# Side-chain substitutions in a minibinder against bacterial deoxyribonuclease IV

The surface of bacterial deoxyribonuclease IV covered by this binder comprised a helix bearing both hydrophobic and charged side chains, a neighbouring β-strand, and the loops around them. The binder was a 75-residue miniprotein that presented a helix and a β-sheet to this surface. All structures and effects on binding described here were predicted by computation, and none was measured experimentally.

Target sequence: MSGKGSEVGGRFEELRQIIDRIELNDKIGVCLDTCHVHDAGYDIVNDLDGVLSEFDSVIGLDRLKAIHLNDSKNPFSSRKDRHEKIGQGSLGLDTFIRIINHPKLRKLPFFLETPNELEGYGEEIKLLREAYAV

Starting binder sequence: MLLILKKIDTKGKEIEMGRIDVKTEKELKEFINEAISKVNSELRKFLSSKAKKMRITLILKLGGIAVVLELEKNQ

Modelled complex:
Amino acid sequence: MSGKGSEVGGRFEELRQIIDRIELNDKIGVCLDTCHVHDAGYDIVNDLDGVLSEFDSVIGLDRLKAIHLNDSKNPFSSRKDRHEKIGQGSLGLDTFIRIINHPKLRKLPFFLETPNELEGYGEEIKLLREAYAV
Amino acid sequence: MLLILKKIDTKGKEIEMGRIDVKTEKELKEFINEAISKVNSELRKFLSSKAKKMRITLILKLGGIAVVLELEKNQ
Repeated sequence: MSGKGSEVGGRFEELRQIIDRIELNDKIGVCLDTCHVHDAGYDIVNDLDGVLSEFDSVIGLDRLKAIHLNDSKNPFSSRKDRHEKIGQGSLGLDTFIRIINHPKLRKLPFFLETPNELEGYGEEIKLLREAYAV
Repeated sequence: MLLILKKIDTKGKEIEMGRIDVKTEKELKEFINEAISKVNSELRKFLSSKAKKMRITLILKLGGIAVVLELEKNQ
């Protein structure tokens, strides 16, 4: 088992079981949070394609409706949810650039929930827009 | 693992419907079963109501994914 949700949970398979038990589950969309996925032990820094392949196999990329871009104050697989400003945490700027430019993700809406005031969000948005490939 | 179940009312306000910091597999299963029941109950209420939009979010913080059910009644 590749994820590190431990015996308590936090894996894609557990999320899929929840989805399957909700009525009208063909209407359920999913949002992926980069900080939470990283902290749960999915290696989006070094194996983004592998993580997306597992997500697609278990949940389905067609359910993925948005990505929340948050860096992490915590090490990989720490199981602690602490958002950090883009490029200042364990994920690093290059990871976000790969995510926003990934062929399977680039057309999705991306949202920031980083620990910023309005001006800080503006700086992060500018940074990511400048790195967004044509 | 922190689990939070929220509902968005017709004014766009978040209403927290449940929260647990899960320490055991038993706690996880119990909260998930209750959360699913609440989501299905809210869905049935929404479908029979005049409300135009519903949004329920189940957040699995250590799992890295929020499950979001967002429905609109359209023509």

In the starting model, Ile32, Ile36, Val39 and Leu43 of the binder's helix lay along the target from Ile18 to Leu24. The binder's fourth strand paired with the target's strand, with backbone hydrogen bonds running from Ala66, Val68 and the loop residue Gly64 to target Cys31, Gly29 and Asp33, respectively. Each round altered the working design, meaning the best variant up to that point, and was judged against it.

1. I36L+K61T was predicted to be damaging and was not kept. On the binder's helix, Ile36 had rested against target Ile18 and Arg21, while Lys61 in the third strand had touched target His36 and formed a salt bridge with Asp81. The variant could not be placed reliably on the target. Either the reshaped hydrophobic side chain or the missing charge could have been responsible.

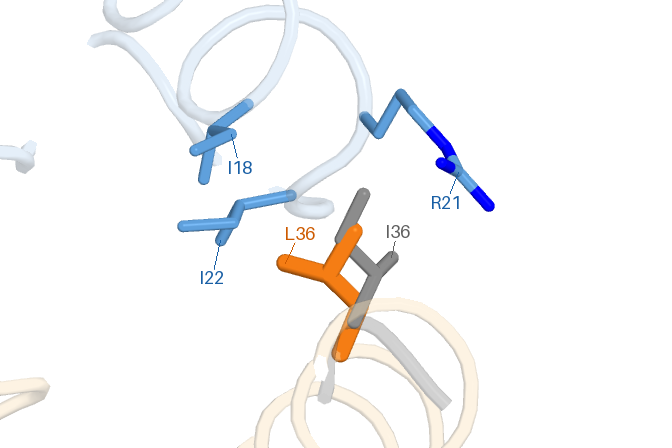
The I36L substitution beside target Ile18, Arg21 and Ile22, with the old side chain in gray, the new one in orange and target residues in blue. Only one of the repeated predictions is pictured each time, with dashes for its possible hydrogen bonds; the description keeps to bonds found in a majority of the models.

2. E25Y was predicted to be tolerated, and the working design stayed as it was. Glu25 of the binder's helix had no persistent partner, and the tyrosine only grazed the target's Met1. Binder Lys61 also lost contact with target His36, at no evident cost. Position 25 seemed too peripheral for an aromatic ring to find much surface to bury.

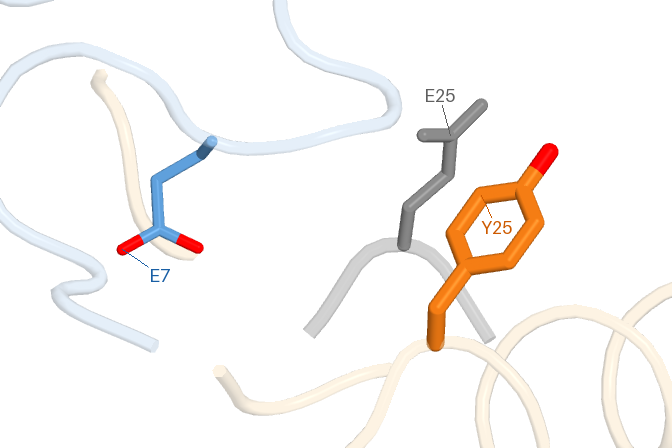
The E25Y substitution, shown with target Glu7.

3. L28K gave a better predicted binder and became the working design. Leu28, on the binder's helix, had only brushed target Val8, Gly9 and Glu14, whereas lysine formed a salt bridge with Glu14. A long, positively charged side chain suits an acidic neighbour, and this pairing probably explained the gain, even though binder Glu25 now lay close to the same negative charge.

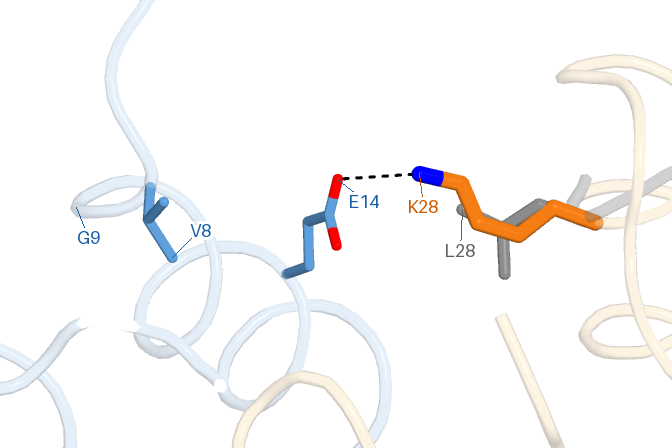
The L28K substitution with target Val8, Gly9 and Glu14.

4. I32M+G64R made a poorer predicted binder and was set aside. On the binder's helix, methionine met target Ile18 as isoleucine had. In the loop, arginine lay against target His36, but the backbone hydrogen bond from position 64 to target Asp33 disappeared, as did that from binder Ala66 to target Cys31. Frayed strand pairing was a plausible cause, although the methionine could also have contributed.

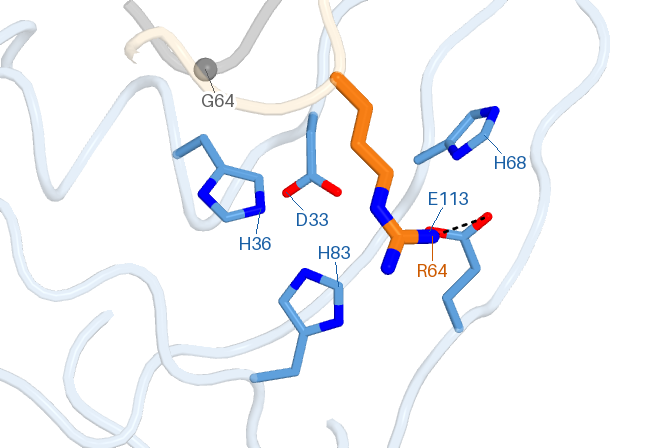
The G64R substitution near target Asp33, His36 and His68, with the old binder laid onto the new pose.

5. G64F left predicted binding about the same and was not adopted. This binder loop position again gave up its backbone hydrogen bond to target Asp33, but the phenyl ring settled against target Arg11, Phe12 and Leu32. The new packing may have offset the lost bond. Glycine was therefore not essential here, and bulk alone was unlikely to explain round 4.

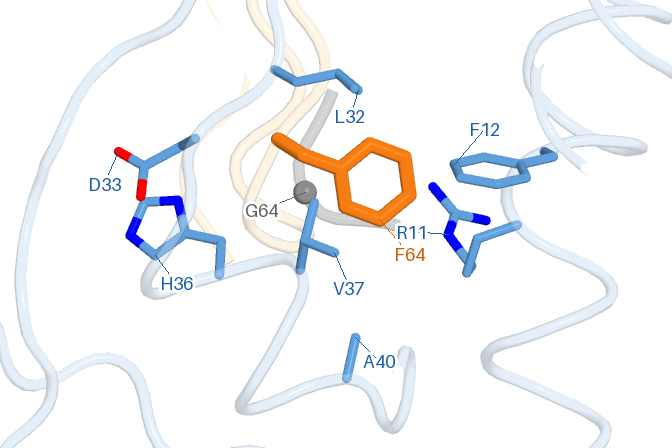
The G64F substitution among target Arg11, Phe12, Leu32 and Asp33.

6. L62V was predicted to be tolerated, with no gain to carry forward. Leu62, in the binder's third strand, had skimmed target Arg11, His36 and Ala40, and the shorter valine skimmed only His36. Binder Glu25 also moved clear of target Glu14. With so little packing at stake, trimming the side chain apparently mattered little.

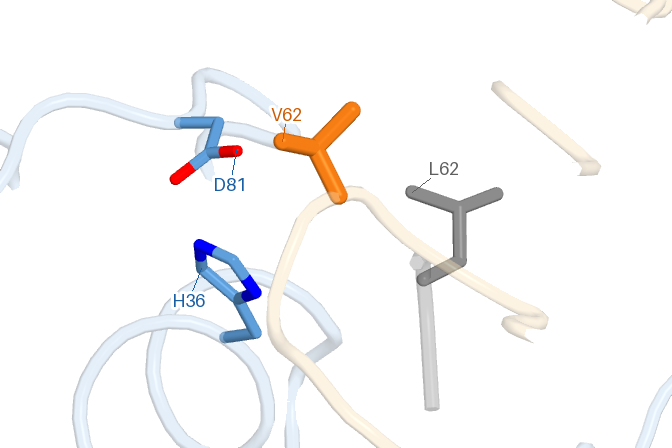
The L62V substitution near target His36 and Asp81, with the old binder superimposed on the new pose.

7. G63I+V67L was predicted to be advantageous, and both substitutions entered the working design. In the binder's loop, Ile63 packed against target Arg11 and Ala40, which glycine had scarcely reached. In the fourth strand, Leu67 kept valine's contacts with target Leu15 and Ile19 and extended to Ile18 and Ile28, although binder Ile65 lost contact with target Val30. Leucine appeared to fill the hydrophobic space between the target's helix and strand more completely, but this round could not divide the credit.

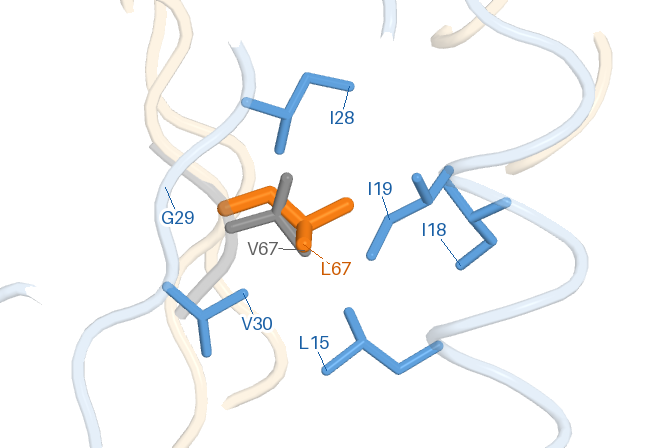
The V67L substitution among target Leu15, Ile18, Ile19 and Ile28.

8. L60R+G64H produced a far poorer predicted binder and was discarded. Leu60, in the binder's third strand, had lightly touched target Leu15 and Ile18, and Gly64 had bonded to the backbone of target Asp33. No dependable arrangement of the new complex emerged. Because position 64 had accepted phenylalanine, suspicion fell on placing a charged arginine in hydrophobic surroundings, but the more polar histidine ring could not be excluded.

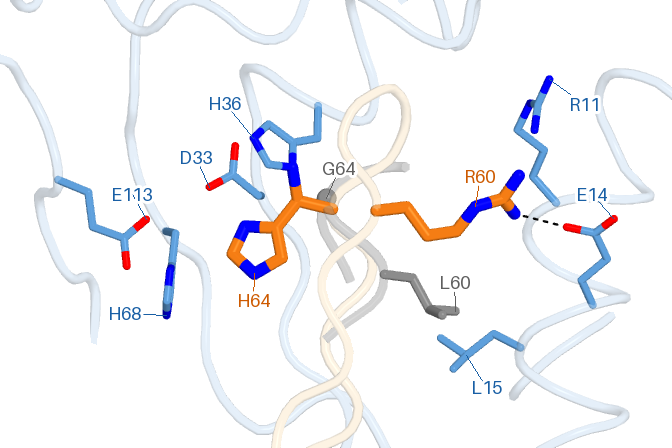
The L60R and G64H substitutions with target Glu14, Leu15, Asp33 and His36.

9. V39I+L43I+I65N yielded a better predicted binder, and all three substitutions were carried forward. On the binder's helix, Ile39 still met target Ile22, and Ile43 still met Glu23 and Leu24. In the fourth strand, Ile65 had packed against target Phe12, Leu15 and Leu32. Asn65 instead lay along target Cys31, Leu32 and Asp33, making a backbone hydrogen bond with Cys31 and a hydrogen bond to His68. Binder Val22, Lys28 and Ile63 also gained contacts with the target loop from Val8 to Gly10. A small amide may have suited this polar end of the strand, although its effect was not separated from the helix changes.

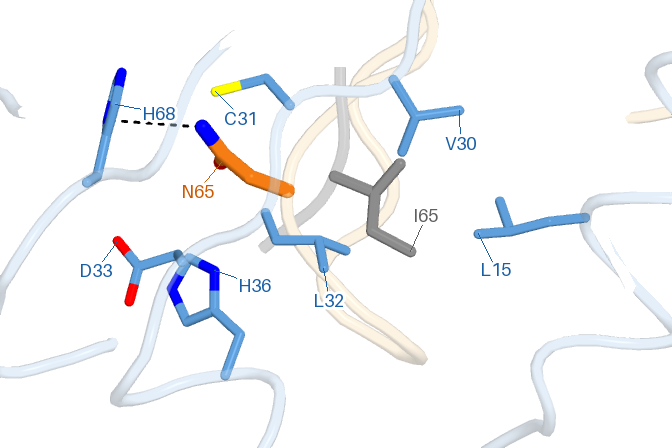
The I65N substitution with target Cys31, Leu32, Asp33 and His68.

10. V22L+L58K+A66M was predicted to be severely damaging and was dropped. In the binder's sheet, Val22 had touched target Val8, Leu58 had grazed target Ile18, and Ala66 had paired with the backbone of target Cys31. The variant had no trustworthy pose from which to read contacts. A charge near target Ile18 or crowding at the paired strands could have been harmful, but both explanations remained conjecture.

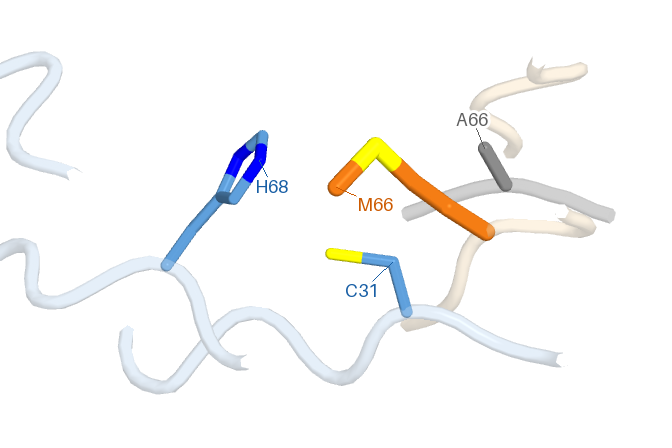
The A66M substitution beside target Cys31 and His68.

11. M1K was predicted to be advantageous and was retained. At the start of the binder's first strand, methionine had rested on target Val8. Lysine instead formed hydrogen bonds to the backbone of target Arg79 and Lys80, and the binder shifted. Its Leu3 and Leu62 now met target Val8 in place of Val22, its Ile63 moved from target Gly10 to His36, and its Lys28 lost a bond to target Gly9. Lysine's amino group is a good donor to backbone carbonyls, so the gain may have reflected both this new attachment and the repacking.

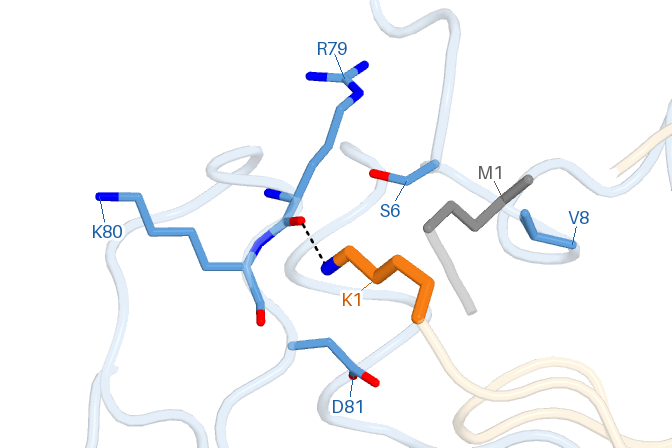
The M1K substitution with target Val8, Arg79, Lys80 and Asp81.

12. K28L+I36V+A66Y was a much poorer predicted binder, and the working design stood. On the binder's helix, Leu28 gave up the salt bridge to target Glu14 and the contact with Val8, while Val36 kept target Arg21 but exchanged Ile18 for Ile22. In the fourth strand, Tyr66 preserved the backbone bond to target Cys31 and added packing and a hydrogen bond with His68. Binder Leu3 and Leu62, however, left target Val8. Round 3 made the lost salt bridge a likely contributor, without clearing the other substitutions.

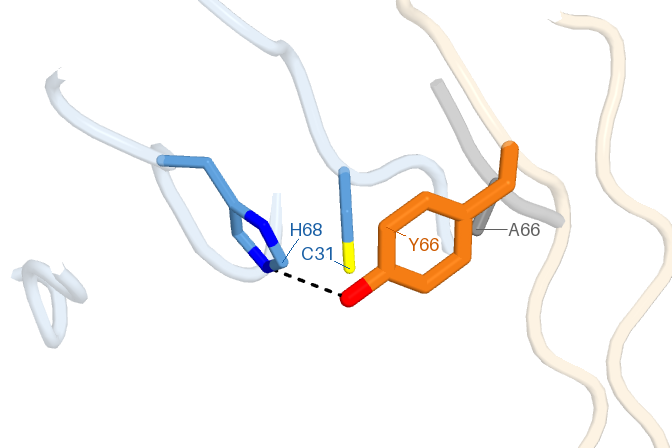
The A66Y substitution beside target Cys31 and His68.

13. I63G was predicted to be tolerated, and the working design kept isoleucine. Ile63 in the binder's loop had lain against target His36 and Asp81, whereas glycine hardly reached His36. Binder Lys1 lost its bond to target Arg79 and took up contact with target Val8 as binder Leu62 withdrew. The result suggested that V67L had supplied the gain in round 7, though the pose had changed since then.

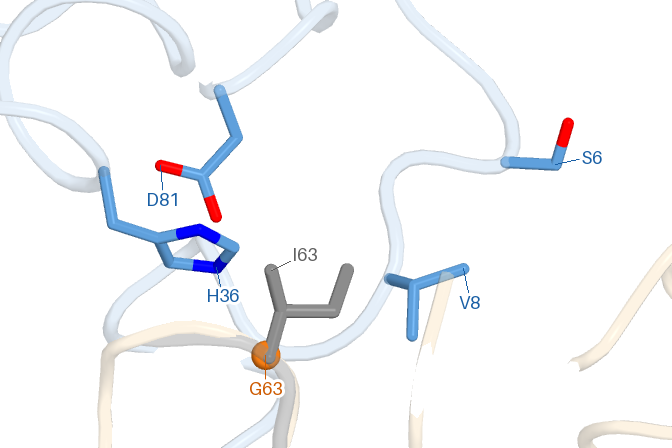
The I63G substitution with target Val8, His36 and Asp81.

14. L47V resulted in a poorer predicted binder and was not kept. Leu47, on the binder's helix, had packed against target Leu24, which valine could only graze. Binder Leu3 and Lys28 also lost contact with target Val8, and new contacts with target Arg11 and Lys27 did not compensate. Valine is shorter than leucine and less favorable in a helix, and either property may have mattered.

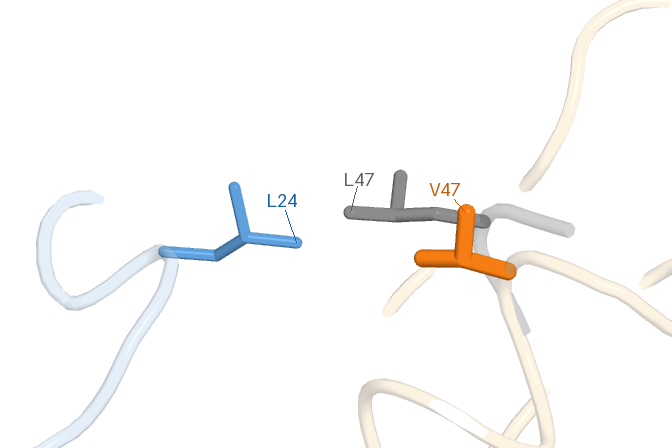
The L47V substitution beside target Leu24.

15. K28N was predicted to be strongly damaging, so lysine remained. Asparagine on the binder's helix still formed a hydrogen bond to target Glu14, but the salt bridge and the packing against target Val8 were gone. Binder Leu3 and Leu62 lost Val8 as well. Together with round 3, this single substitution implied that polarity was insufficient and that position 28 benefited from lysine's charge and reach.

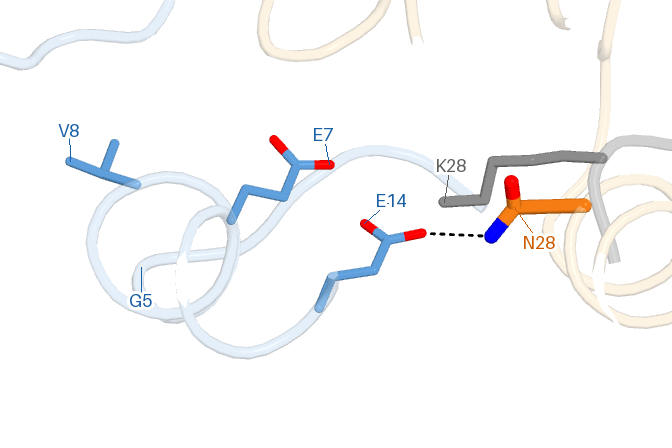
The K28N substitution with target Glu7, Val8 and Glu14.

16. K1R+V22L+L71F gave a far poorer predicted binder and was rejected. In the binder's first strand, Arg1 lost lysine's bonds to target Arg79 and Lys80 and found no stable partner. Position 22, in the second strand, had no lasting contact before or after, and Phe71 in the fourth kept target Leu24 while adding Lys27. The pose shifted, and binder Leu3, Lys28 and Leu62 all parted from target Val8. Arginine's broad guanidinium group may have fitted poorly where lysine had bonded, but none of these substitutions was tested alone.

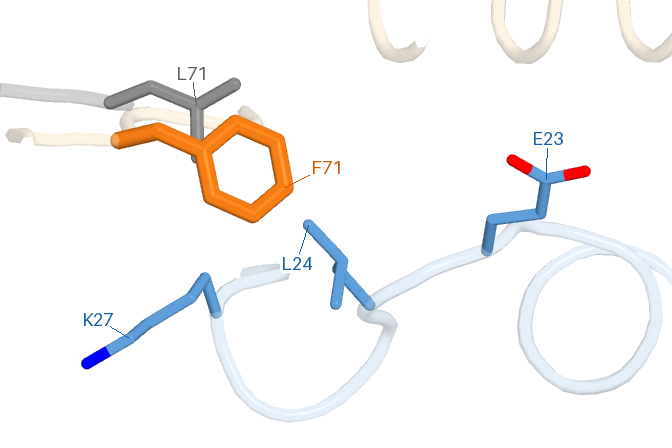
The L71F substitution with target Glu23, Leu24 and Lys27.

The best design in the series was the one from round 11. It carried M1K+L28K+V39I+L43I+G63I+I65N+V67L, had a confidently modelled interface, and was a far better predicted binder than the starting design.

Final binder sequence: KLLILKKIDTKGKEIEMGRIDVKTEKEKKEFINEAISKINSEIRKFLSSKAKKMRITLILKLIGNALVLELEKNQ

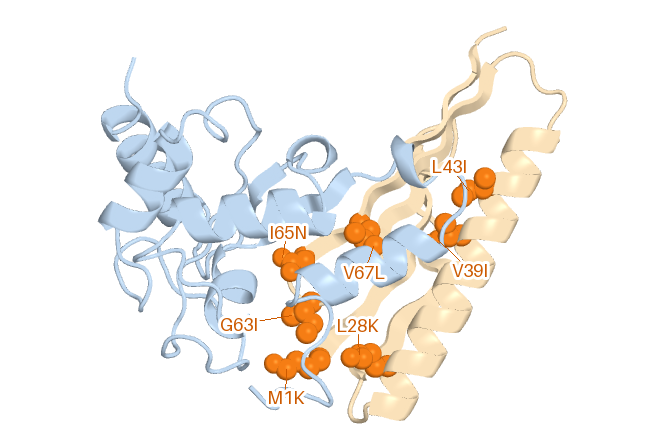
The whole final complex, with the target in pale blue, the binder in pale orange and the side chains that differ from the start as orange spheres.

The predictions favored a binder that engaged the target's helix and strand together. On the binder's helix, aliphatic side chains at positions 32, 36, 39, 43 and 47 covered target Ile18, Ile22 and Leu24, with leucine preferred to valine at 47. Binder Asn33, Asn40 and Arg44 added polar contacts with target Arg21 and Glu23, although they were never varied. On the binder's fourth strand, Ala66 and Val68 paired with the backbone of target Cys31 and Gly29, while Leu67 reached target Ile18, Ile19 and Ile28. Binder Asn65, favored as part of a group, bonded in the final model to the backbone of target Gly9 and Asp33.

The clearest predicted preferences were for lysine at binder position 28, opposite target Glu14, and at position 1, beside the backbone of target Arg79 and Lys80. Binder positions 25, 62, 63 and 64 each tolerated the single substitution tried. The predictions argued against an uncharged residue at 28 or a shorter one at 47. With less certainty, because the evidence came from combined substitutions, they also discouraged positive charges at 58 and 60, beside the target's hydrophobic helix face, and bulky side chains at 66, where the strands paired.